Minibinder substitutions against a Cyanophyceae rhodanese domain-containing protein

The target is a rhodanese domain-containing protein from Cyanophyceae.

Target sequence: MTNNLFSSISHHQPSIEAESDVHVIKSRLEWGEPAFTILDVRDRSIYNEGHIMGAMSMPIDGLADRAGSSLDHKRDIYVYGMNEEQTTQAAQTLRSAGFFNVSKIKGGFGAWKAIGGATEGIIEALTLPGADDYNVVSRIQNHLEHQQK

Starting minibinder: QLSESDLYKIIRDIVRRVYRQFKDDIKDEEFLRESVANMSKNILRSRYPNLPISEQELDDRIKEYYEEFAQ

The predicted pose of the binder on its target:
């Protein structure tokens, strides 16, 4: 009863779906809409190996306190864990802590990689820059020196 | 082809926009710094997948511009 009343009276219902396909998030990034946070609630060591580029590590242990102290409760949050169960637990934890706009990333990191989403991490960073990248870095360094003058 | 000047202007502009949109919503200073850096990189790589800059140089530039705006 009370929840339905809040739904019908409030025009500040969640700005994002309760669960999102990875294409939705990829589209928001491609349009340059940075007013959201991606939380990776997996263990920090797993995050360090590879994660959605732009995701912040916030392991599920202590998630409510860390999120509450770090983020405004109206911020759009996309969350993923190790599997559907952990992701659901994380989303529930955040919603119970008062976050209005929480969405589970359907299929997590695996689904993100499957659509070619940008990744980061120790494993993802092992690829060396190409020869063209090195030449461009030299030119960029020269440009920076000129800007400082 | 992007000019060198245009490249740095784009990176700086993205860091500035992300910082401005994040600073009021992210309370913890360390988390803010990391969030701005991570999101700026993601936006740059997503919008400019062939950006001619190494990961290390991009990280260094983002950190430098963040410090500029966070003063």
């Amino acid at each position: 009863m009370t929840n339905n009343l809040f739904s019908s009276i409030s025009h500040h219902q969640p700005s994002i779906e309760a669960e999102s396909d990875v294409h939705v998030i990829k589209s928001r990034l491609e349009w340059g809409e940075p007013a959201f946070t991606i939380l990776d609630v997996r263990d920090r060591s797993i995050y360090n190996e590879g994660h959605i580029m732009g995701a912040m590590s916030m392991p599920i242990d202590g998630l409510a306190d860390r999120a509450g102290s770090s983020l405004d409760h109206k911020r759009d949050i996309y969350v993923y864990g190790m599997n559907e169960e952990q992701t659901t637990q994380a989303a529930q934890t955040l919603r119970s802590a008062g976050f209005f706009n929480v969405s589970k990333i359907k299929g997590g990191f695996g689904a993100w990689k499957a659509i070619g989403g940008a990744t980061e991490g120790i494993i993802e960073a092992l690829t060396l820059p190409g020869a063209d990248d090195y030449n461009v870095v030299s030119r960029i360094q020269n440009h920076l020196e000129h800007q400082q003058k | 082809q992007l000019s060198e000047s245009d490249l740095y202007k784009i990176i700086r502009d993205i860091v500035r926009r992300v910082y401005r949109q994040f600073k009021d919503d992210i309370k913890d200073e360390e988390f803010l710094r990391e969030s701005v850096a991570n999101m700026s990189k993601n936006i740059l790589r997503s919008r400019y997948p062939n950006l001619p800059i190494s990961e290390q140089e991009l990280d260094d530039r983002i950190k430098e511009y963040y410090e500029e705006f966070a003063q």

All structures here are predicted, and every binding outcome is computed from them rather than measured.

1. Lys27Tyr gives a predicted gain in binding over the starting design. Lys27, in the loop after the binder's first helix, touches target Ser69 and Ser70 and hydrogen-bonds to the Gly68 backbone. Tyrosine keeps a backbone bond with Ser70 but reaches Leu71 and Asp72, hydrogen-bonding to the latter. A ring may cover this stretch better than a flexible lysine. This variant becomes the working design.

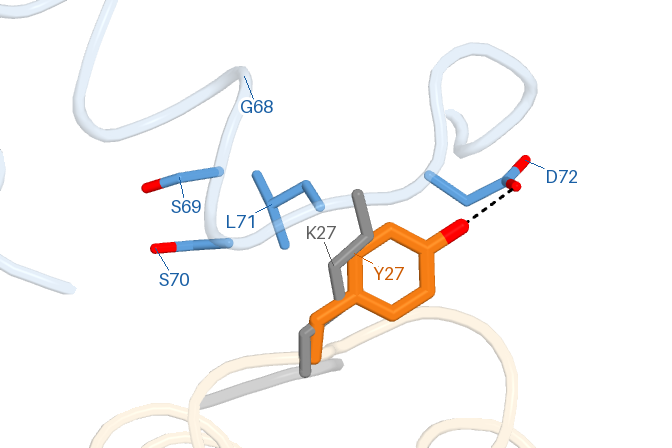
Lys27Tyr beside target Gly68 to Asp72, with the old side chain gray, the new one orange and target residues blue. Dashes in these pictures mark polar contacts in a single prediction; only those that persist from model to model count as bonds in the text.

2. With Tyr27Pro + Asn50Lys, the modelled interaction keeps about the strength of the working design. Proline gives up the hydrogen bonds to target Ser70 and Asp72 but still rests against Ser70 and Leu71. Loop position 50 trades a glancing contact with target Val136 for contact with Ala131. Either the lost bonds matter little or Lys50 compensates. Neither substitution is kept.

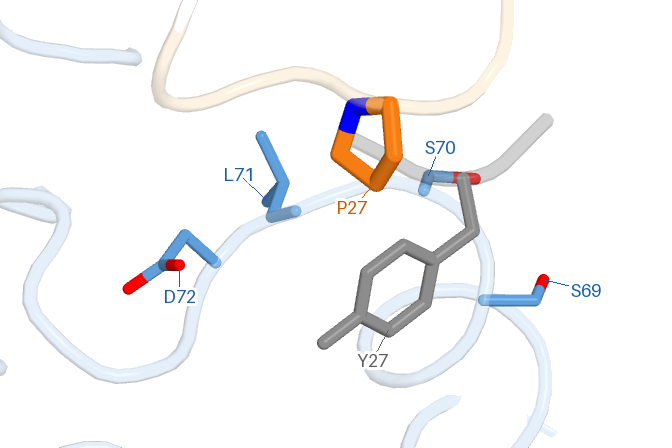
Tyr27Pro beside target Ser69, Ser70, Leu71 and Asp72.

3. Arg17Lys is expected to make the binder superior to the working design. In helix 1, arginine hydrogen-bonds to the backbone of target Gly32, whereas lysine forms a salt bridge with Glu33 and leans on Pro34. Binder Gln21 also gains a hydrogen bond to Glu33. The shorter side chain seems to place its charge better for this acidic residue, and it is carried forward.

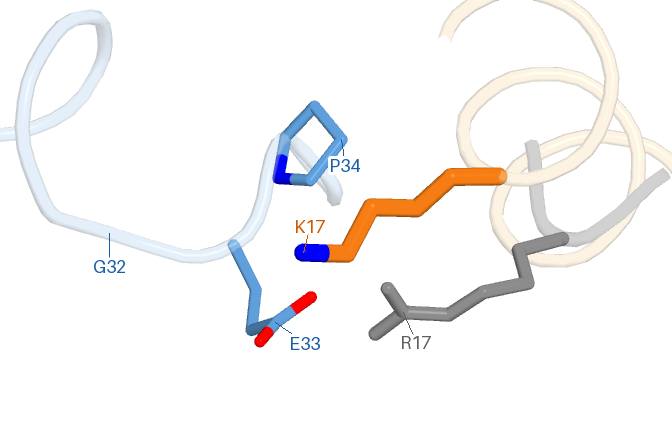
Arg17Lys beside target Gly32, Glu33 and Pro34.

4. Lys41Gln renders the binder less potent than the working design in the prediction. Lys41, in helix 2, forms a salt bridge with target Glu120, while neutral glutamine only grazes Glu120 and Met53. The bridge between binder Lys17 and target Glu33 also disappears. Lost charge pairing is the likely cost, and Lys41 stays.

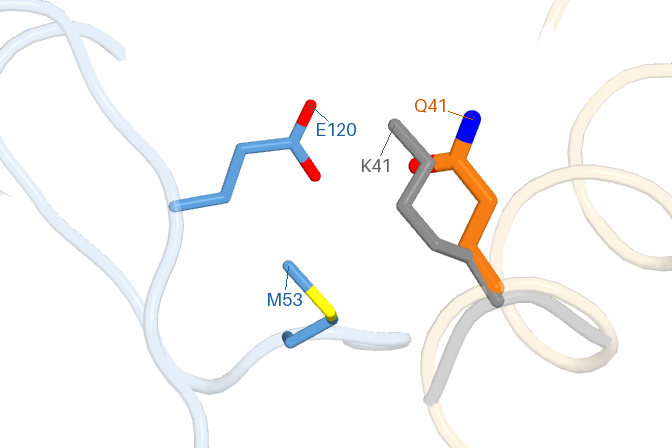
Lys41Gln beside target Met53 and Glu120.

5. For Ile10Trp, the result is a loss of predicted binding relative to the working design. Neither residue at this helix 1 position holds a steady contact with the target, yet the pose shifts and binder Lys17 and Gln21 lose their bonds to target Glu33. The bulky indole may act indirectly, by disturbing how the helix sits. Ile10 is retained.

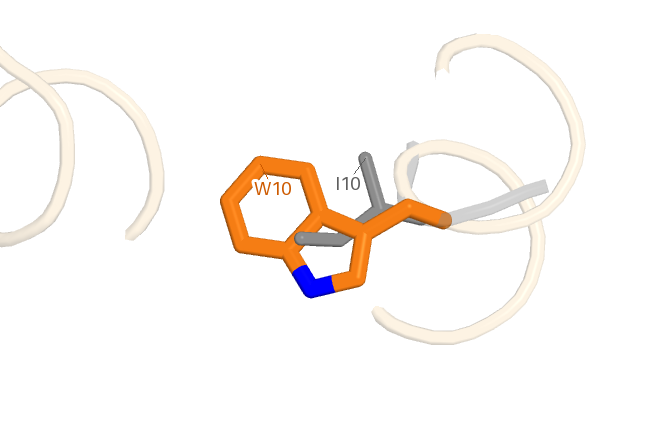
Ile10Trp, with the old binder laid onto the new pose and no target residue close enough to draw.

6. The interaction computed for Tyr27Pro + Glu34Ile is far weaker than that of the working design. The binder cannot be placed reliably, so there are no new contacts to read. Previously, Tyr27 lies along target Ser70 to Asp72, and Glu34 in helix 2 meets target Met56. Proline is tolerated in variant 2, which casts suspicion on Ile34 or the combination, but neither is isolated. Both are dropped.

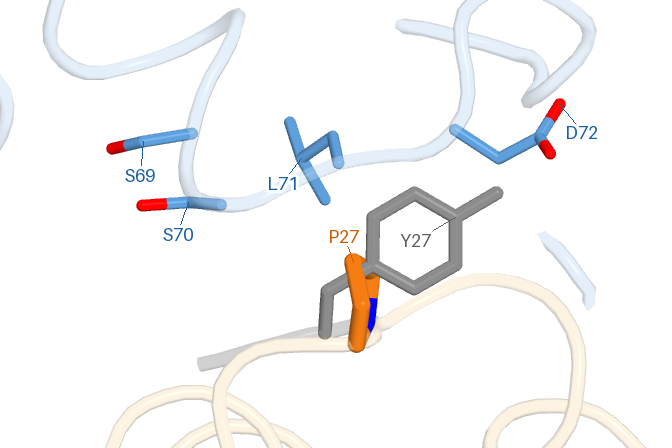
Tyr27Pro beside target Ser69, Ser70, Leu71 and Asp72.

7. Phe31Val is predicted to leave the binder far inferior to the working design. Phe31, early in helix 2, nestles among target Met56, Met58, Ser70 and Leu71, and with valine the model finds no dependable placement. A small, branched side chain probably cannot fill this largely hydrophobic patch, suggesting that the phenyl ring anchors the binder. Phe31 stays.

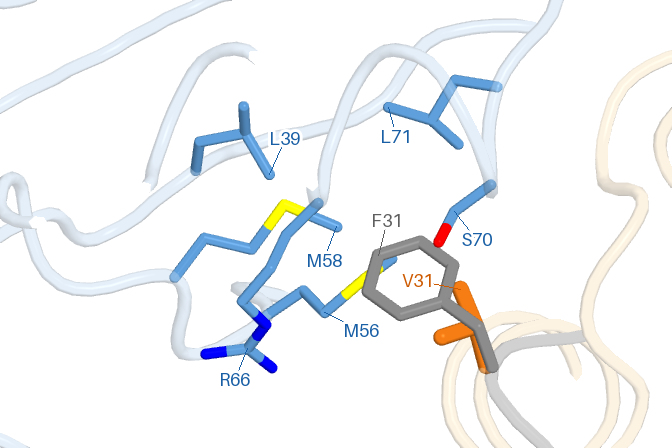
Phe31Val among target Leu39, Met56, Met58, Arg66, Ser70 and Leu71.

8. Met39Gln + Arg61Thr may make the binder more potent than the working design, according to the model. Met39, in helix 2, touches target Leu29 and Phe36. Glutamine keeps the Phe36 contact and adds hydrogen bonds to the backbone of Pro34 and Phe36, which methionine cannot donate. Position 61, in helix 3, has no lasting target contact either way. The amide is the more visible explanation, but the effects are not separated. Both enter the working design.

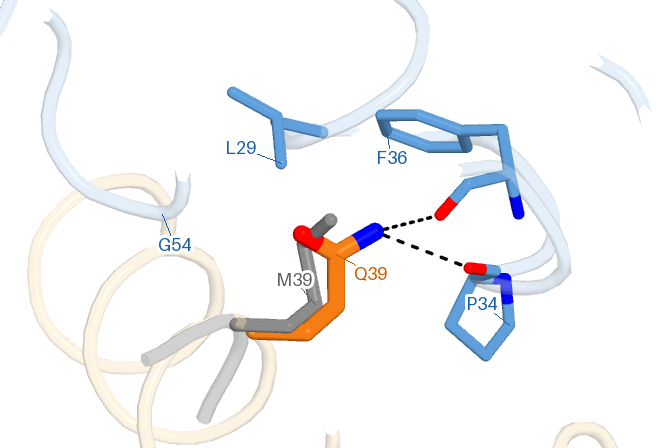
Met39Gln beside target Leu29, Pro34, Phe36 and Gly54.

9. Computed binding for Arg47Asn falls below that of the working design. From the end of helix 2, arginine hydrogen-bonds to the backbone of target Leu29, Glu30 and Gly32, where a target helix ends. Asparagine still touches Glu30 but keeps only the bond to Leu29. It probably lacks the reach and charge to engage these carbonyls together, and Arg47 remains.

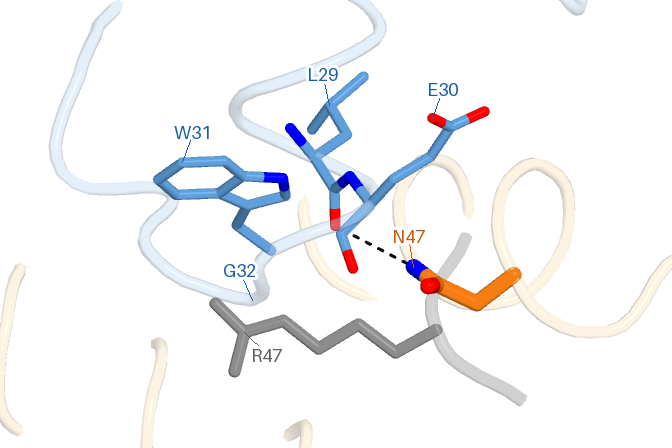
Arg47Asn beside target Leu29, Glu30, Trp31 and Gly32.

10. With Asn42Gly, the modelled interaction gains greatly in strength over the working design. Asn42, midway along helix 2, touches target Leu29 and Met53 and hydrogen-bonds to the Met53 backbone, while glycine only skims this surface. The pose shifts, and binder Asn38 gains hydrogen bonds to target Tyr47 and the Ala55 backbone, plus contact with Met56. Removing the side chain may let the helix settle more favorably, outweighing glycine's usual cost to helix stability. Gly42 is carried forward.

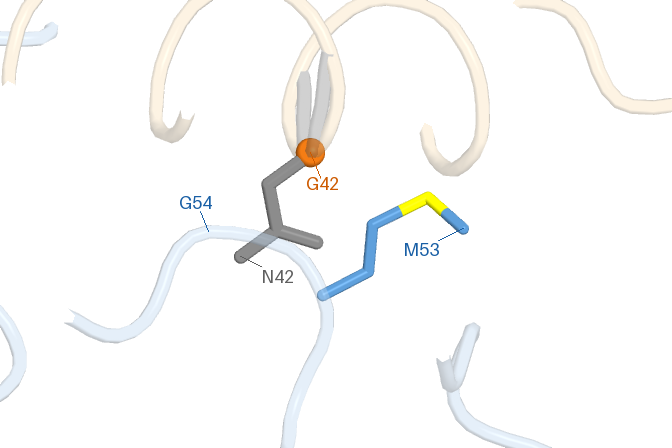
Asn42Gly beside target Met53 and Gly54, with the old binder laid onto the new pose.

11. In predicted binding, Gln39Tyr makes the binder far inferior to the working design. Tyrosine touches target Leu29 and Phe36, as methionine did, but forfeits glutamine's backbone hydrogen bonds. The pose moves, parting binder Lys17 from target Pro34 and binder Gln21 from target Glu33. The ring is probably too bulky for a site that suits a slender amide, so Gln39 stays.

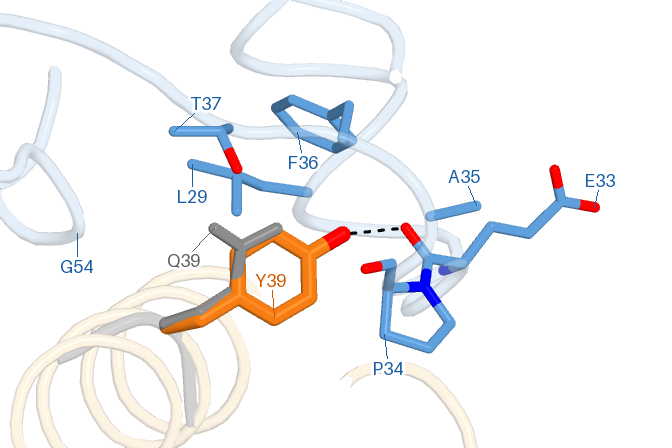
Gln39Tyr among target Leu29, Glu33 to Thr37, and Gly54.

12. Phe22Asn + Glu55Ser is expected to render the binder less potent than the working design. Phe22, in helix 1, lies against target Pro34 and Arg75, whereas asparagine only hydrogen-bonds to Arg75. In helix 3, Ser55 loses glutamate's faint contact with target Met53. The pose shifts, and binder Gln21 loses its bonds to target Glu33 and Ala35. The missing ring is a plausible cause, though Ser55 may contribute. Neither is kept.

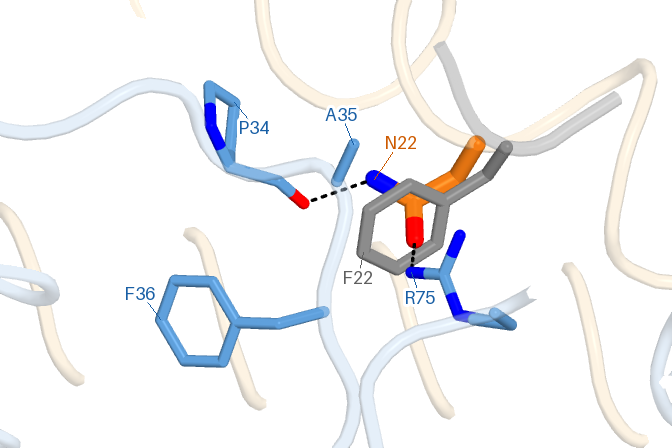
Phe22Asn beside target Pro34, Ala35, Phe36 and Arg75.

13. Phe22Leu also shows a loss of predicted binding relative to the working design. Leucine keeps contact with target Arg75 but not Pro34. The pose again shifts, binder Gln21 loses the same bonds, and binder Ile26 leaves Arg75. Hydrophobicity alone seems insufficient here, perhaps because a flat ring fits better against the arginine. Phe22 stays.

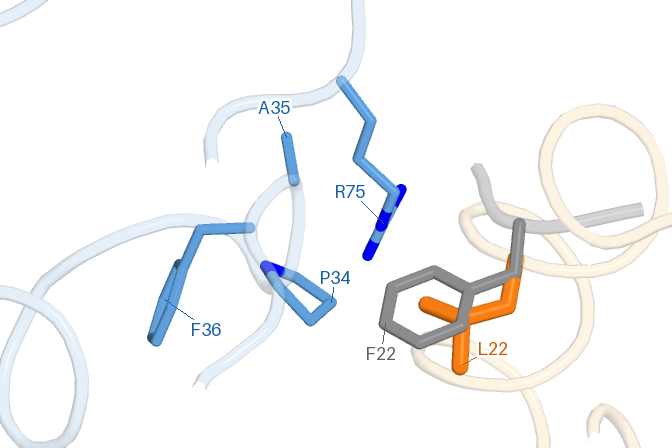
Phe22Leu beside target Pro34, Ala35, Phe36 and Arg75.

14. The computed interaction of Phe22His + Asp25Glu roughly keeps the strength of the working design. Histidine leaves target Pro34 but both touches and hydrogen-bonds to Arg75. At the end of helix 1, Glu25 preserves aspartate's salt bridge with Arg75 and its backbone bond with target Asp72, while no longer holding its charge close to Asp72. With no clear net benefit, the pair is not adopted.

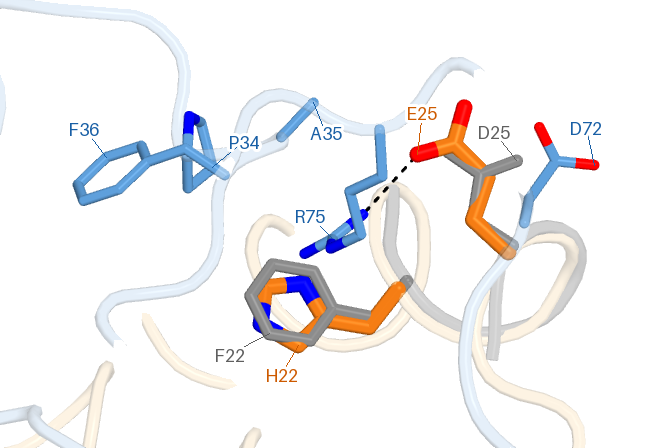
Phe22His + Asp25Glu beside target Pro34, Ala35, Phe36, Asp72 and Arg75.

15. Gln21Asn is predicted to leave the binder on par with the working design. The shorter amide, in helix 1, loses the hydrogen bonds to target Glu33 and Ala35, but still touches Pro34 and Ala35 and bonds to Arg75. The lost bonds thus appear dispensable, and their absence alone probably does not explain the earlier setbacks. Gln21 is retained.

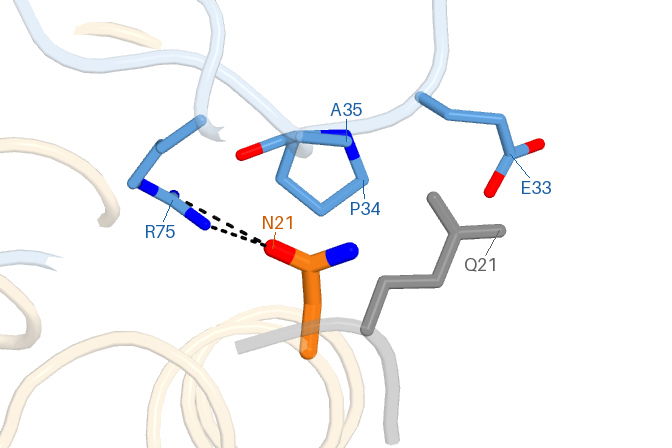
Gln21Asn beside target Glu33, Pro34, Ala35 and Arg75.

16. Phe22His alone leaves the binder about as potent as the working design in the model. Histidine again touches and hydrogen-bonds to target Arg75, although the pose shifts and binder Gln39 loses its bond to target Phe36. Leucine also leaves Pro34 but fares worse, so the shared feature of the tolerated residues seems to be an aromatic ring against Arg75. The working design keeps Phe22.

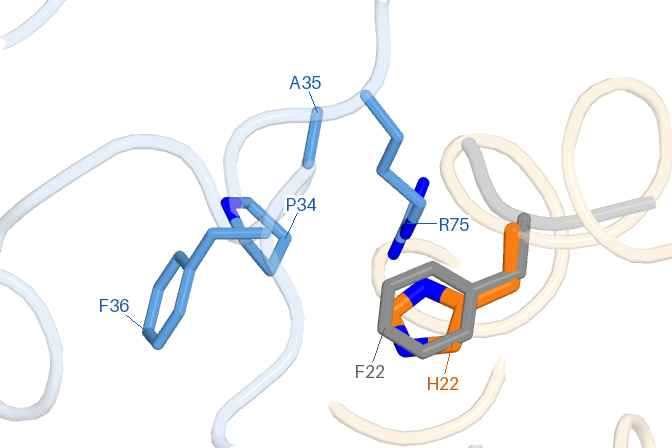
Phe22His beside target Pro34, Ala35, Phe36 and Arg75.

17. For Asp25Glu alone, the predicted result is parity with the working design. The salt bridge to target Arg75 and the backbone bond with Asp72 both persist. Easing the like-charge approach to Asp72 brings no evident gain, suggesting that this repulsion costs little and either acid serves. Asp25 stays.

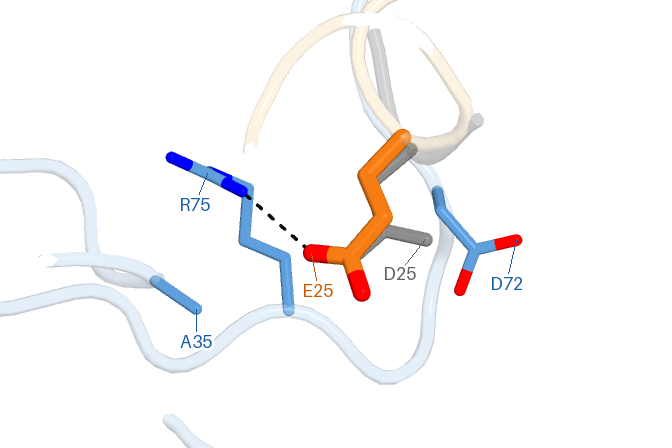
Asp25Glu beside target Ala35, Asp72 and Arg75.

18. With Gln21Asn + Glu55Thr, the modelled interaction holds about the strength of the working design. Asn21 makes the same contacts as in variant 15. The pose shifts, and position 55 brushes target Glu120 instead of Met53, consistent with a peripheral role. Neither substitution is carried forward.

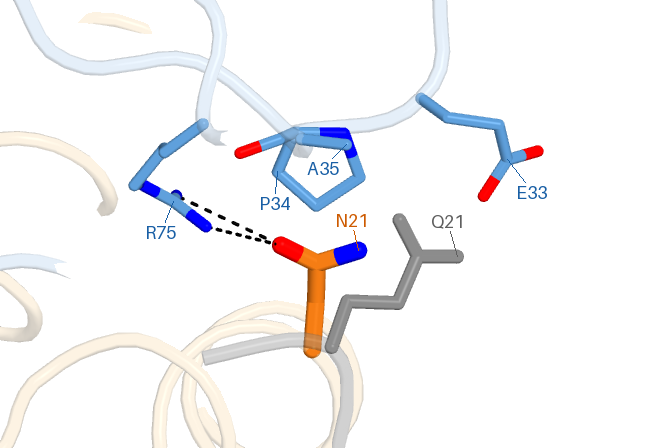
Gln21Asn beside target Glu33, Pro34, Ala35 and Arg75.

19. Ile53Val is expected to bind on par with the working design. This binder position, in the loop before helix 3, makes no persistent target contact with either residue. The pose moves, but trimming a methyl group here has no apparent cost or benefit. Ile53 remains.

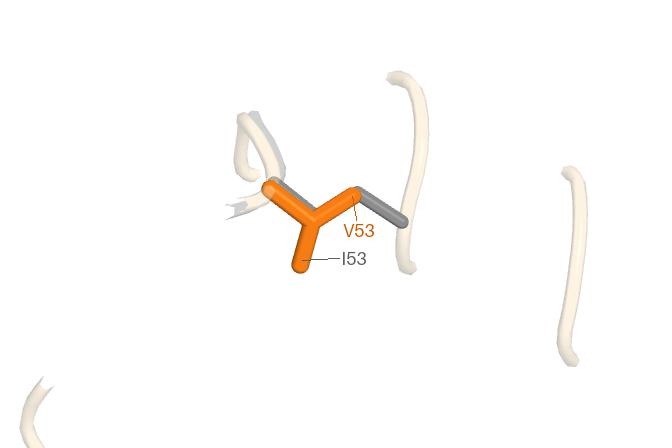
Ile53Val, with no target residue close enough to draw.

The best design overall is variant 10, which carries Arg17Lys + Lys27Tyr + Met39Gln + Asn42Gly + Arg61Thr. Its predicted binding is far better than that of the starting design, and its interface is modelled with confidence.

Final sequence: QLSESDLYKIIRDIVRKVYRQFKDDIYDEEFLRESVANQSKGILRSRYPNLPISEQELDDTIKEYYEEFAQ

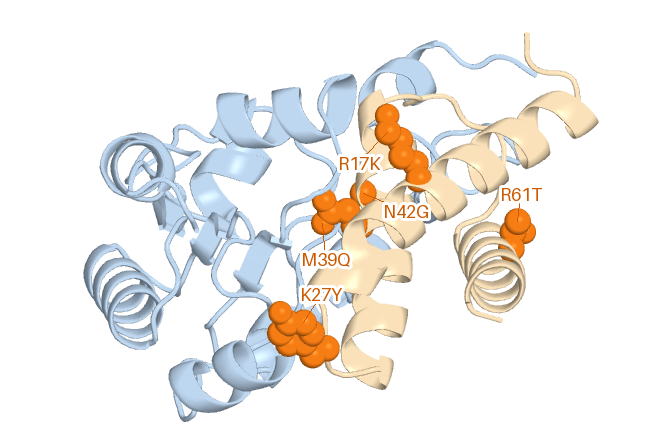
The final complex, with the target pale blue, the binder pale orange and side chains that differ from the start as orange spheres.

The predictions favor a binder with a large hydrophobic ring at position 31, against target Met56, Met58 and Leu71, and an aromatic ring at 22, against target Arg75. Tyrosine at 27 is preferred to lysine along target Ser70 to Asp72. Around these, they favor lysine at binder positions 17 and 41, pairing with target Glu33 and Glu120, and arginine at 47 for the target backbone from Leu29 to Gly32. Either acid at 25 pairs with Arg75, and either amide fits at 21.

In the middle of helix 2, the predictions favor glycine at 42, facing target Met53 and Gly54, with binder Asn38 bonding to target Tyr47 and Ala55. Glutamine at 39 suits the exposed backbone of target Pro34 and Phe36, though it was introduced only together with Thr61. They argue against shrinking binder Phe31, removing the ring at 22, neutralizing 41 or 47, pairing Pro27 with Ile34, and placing a bulky ring at 39 or even at 10, away from the interface.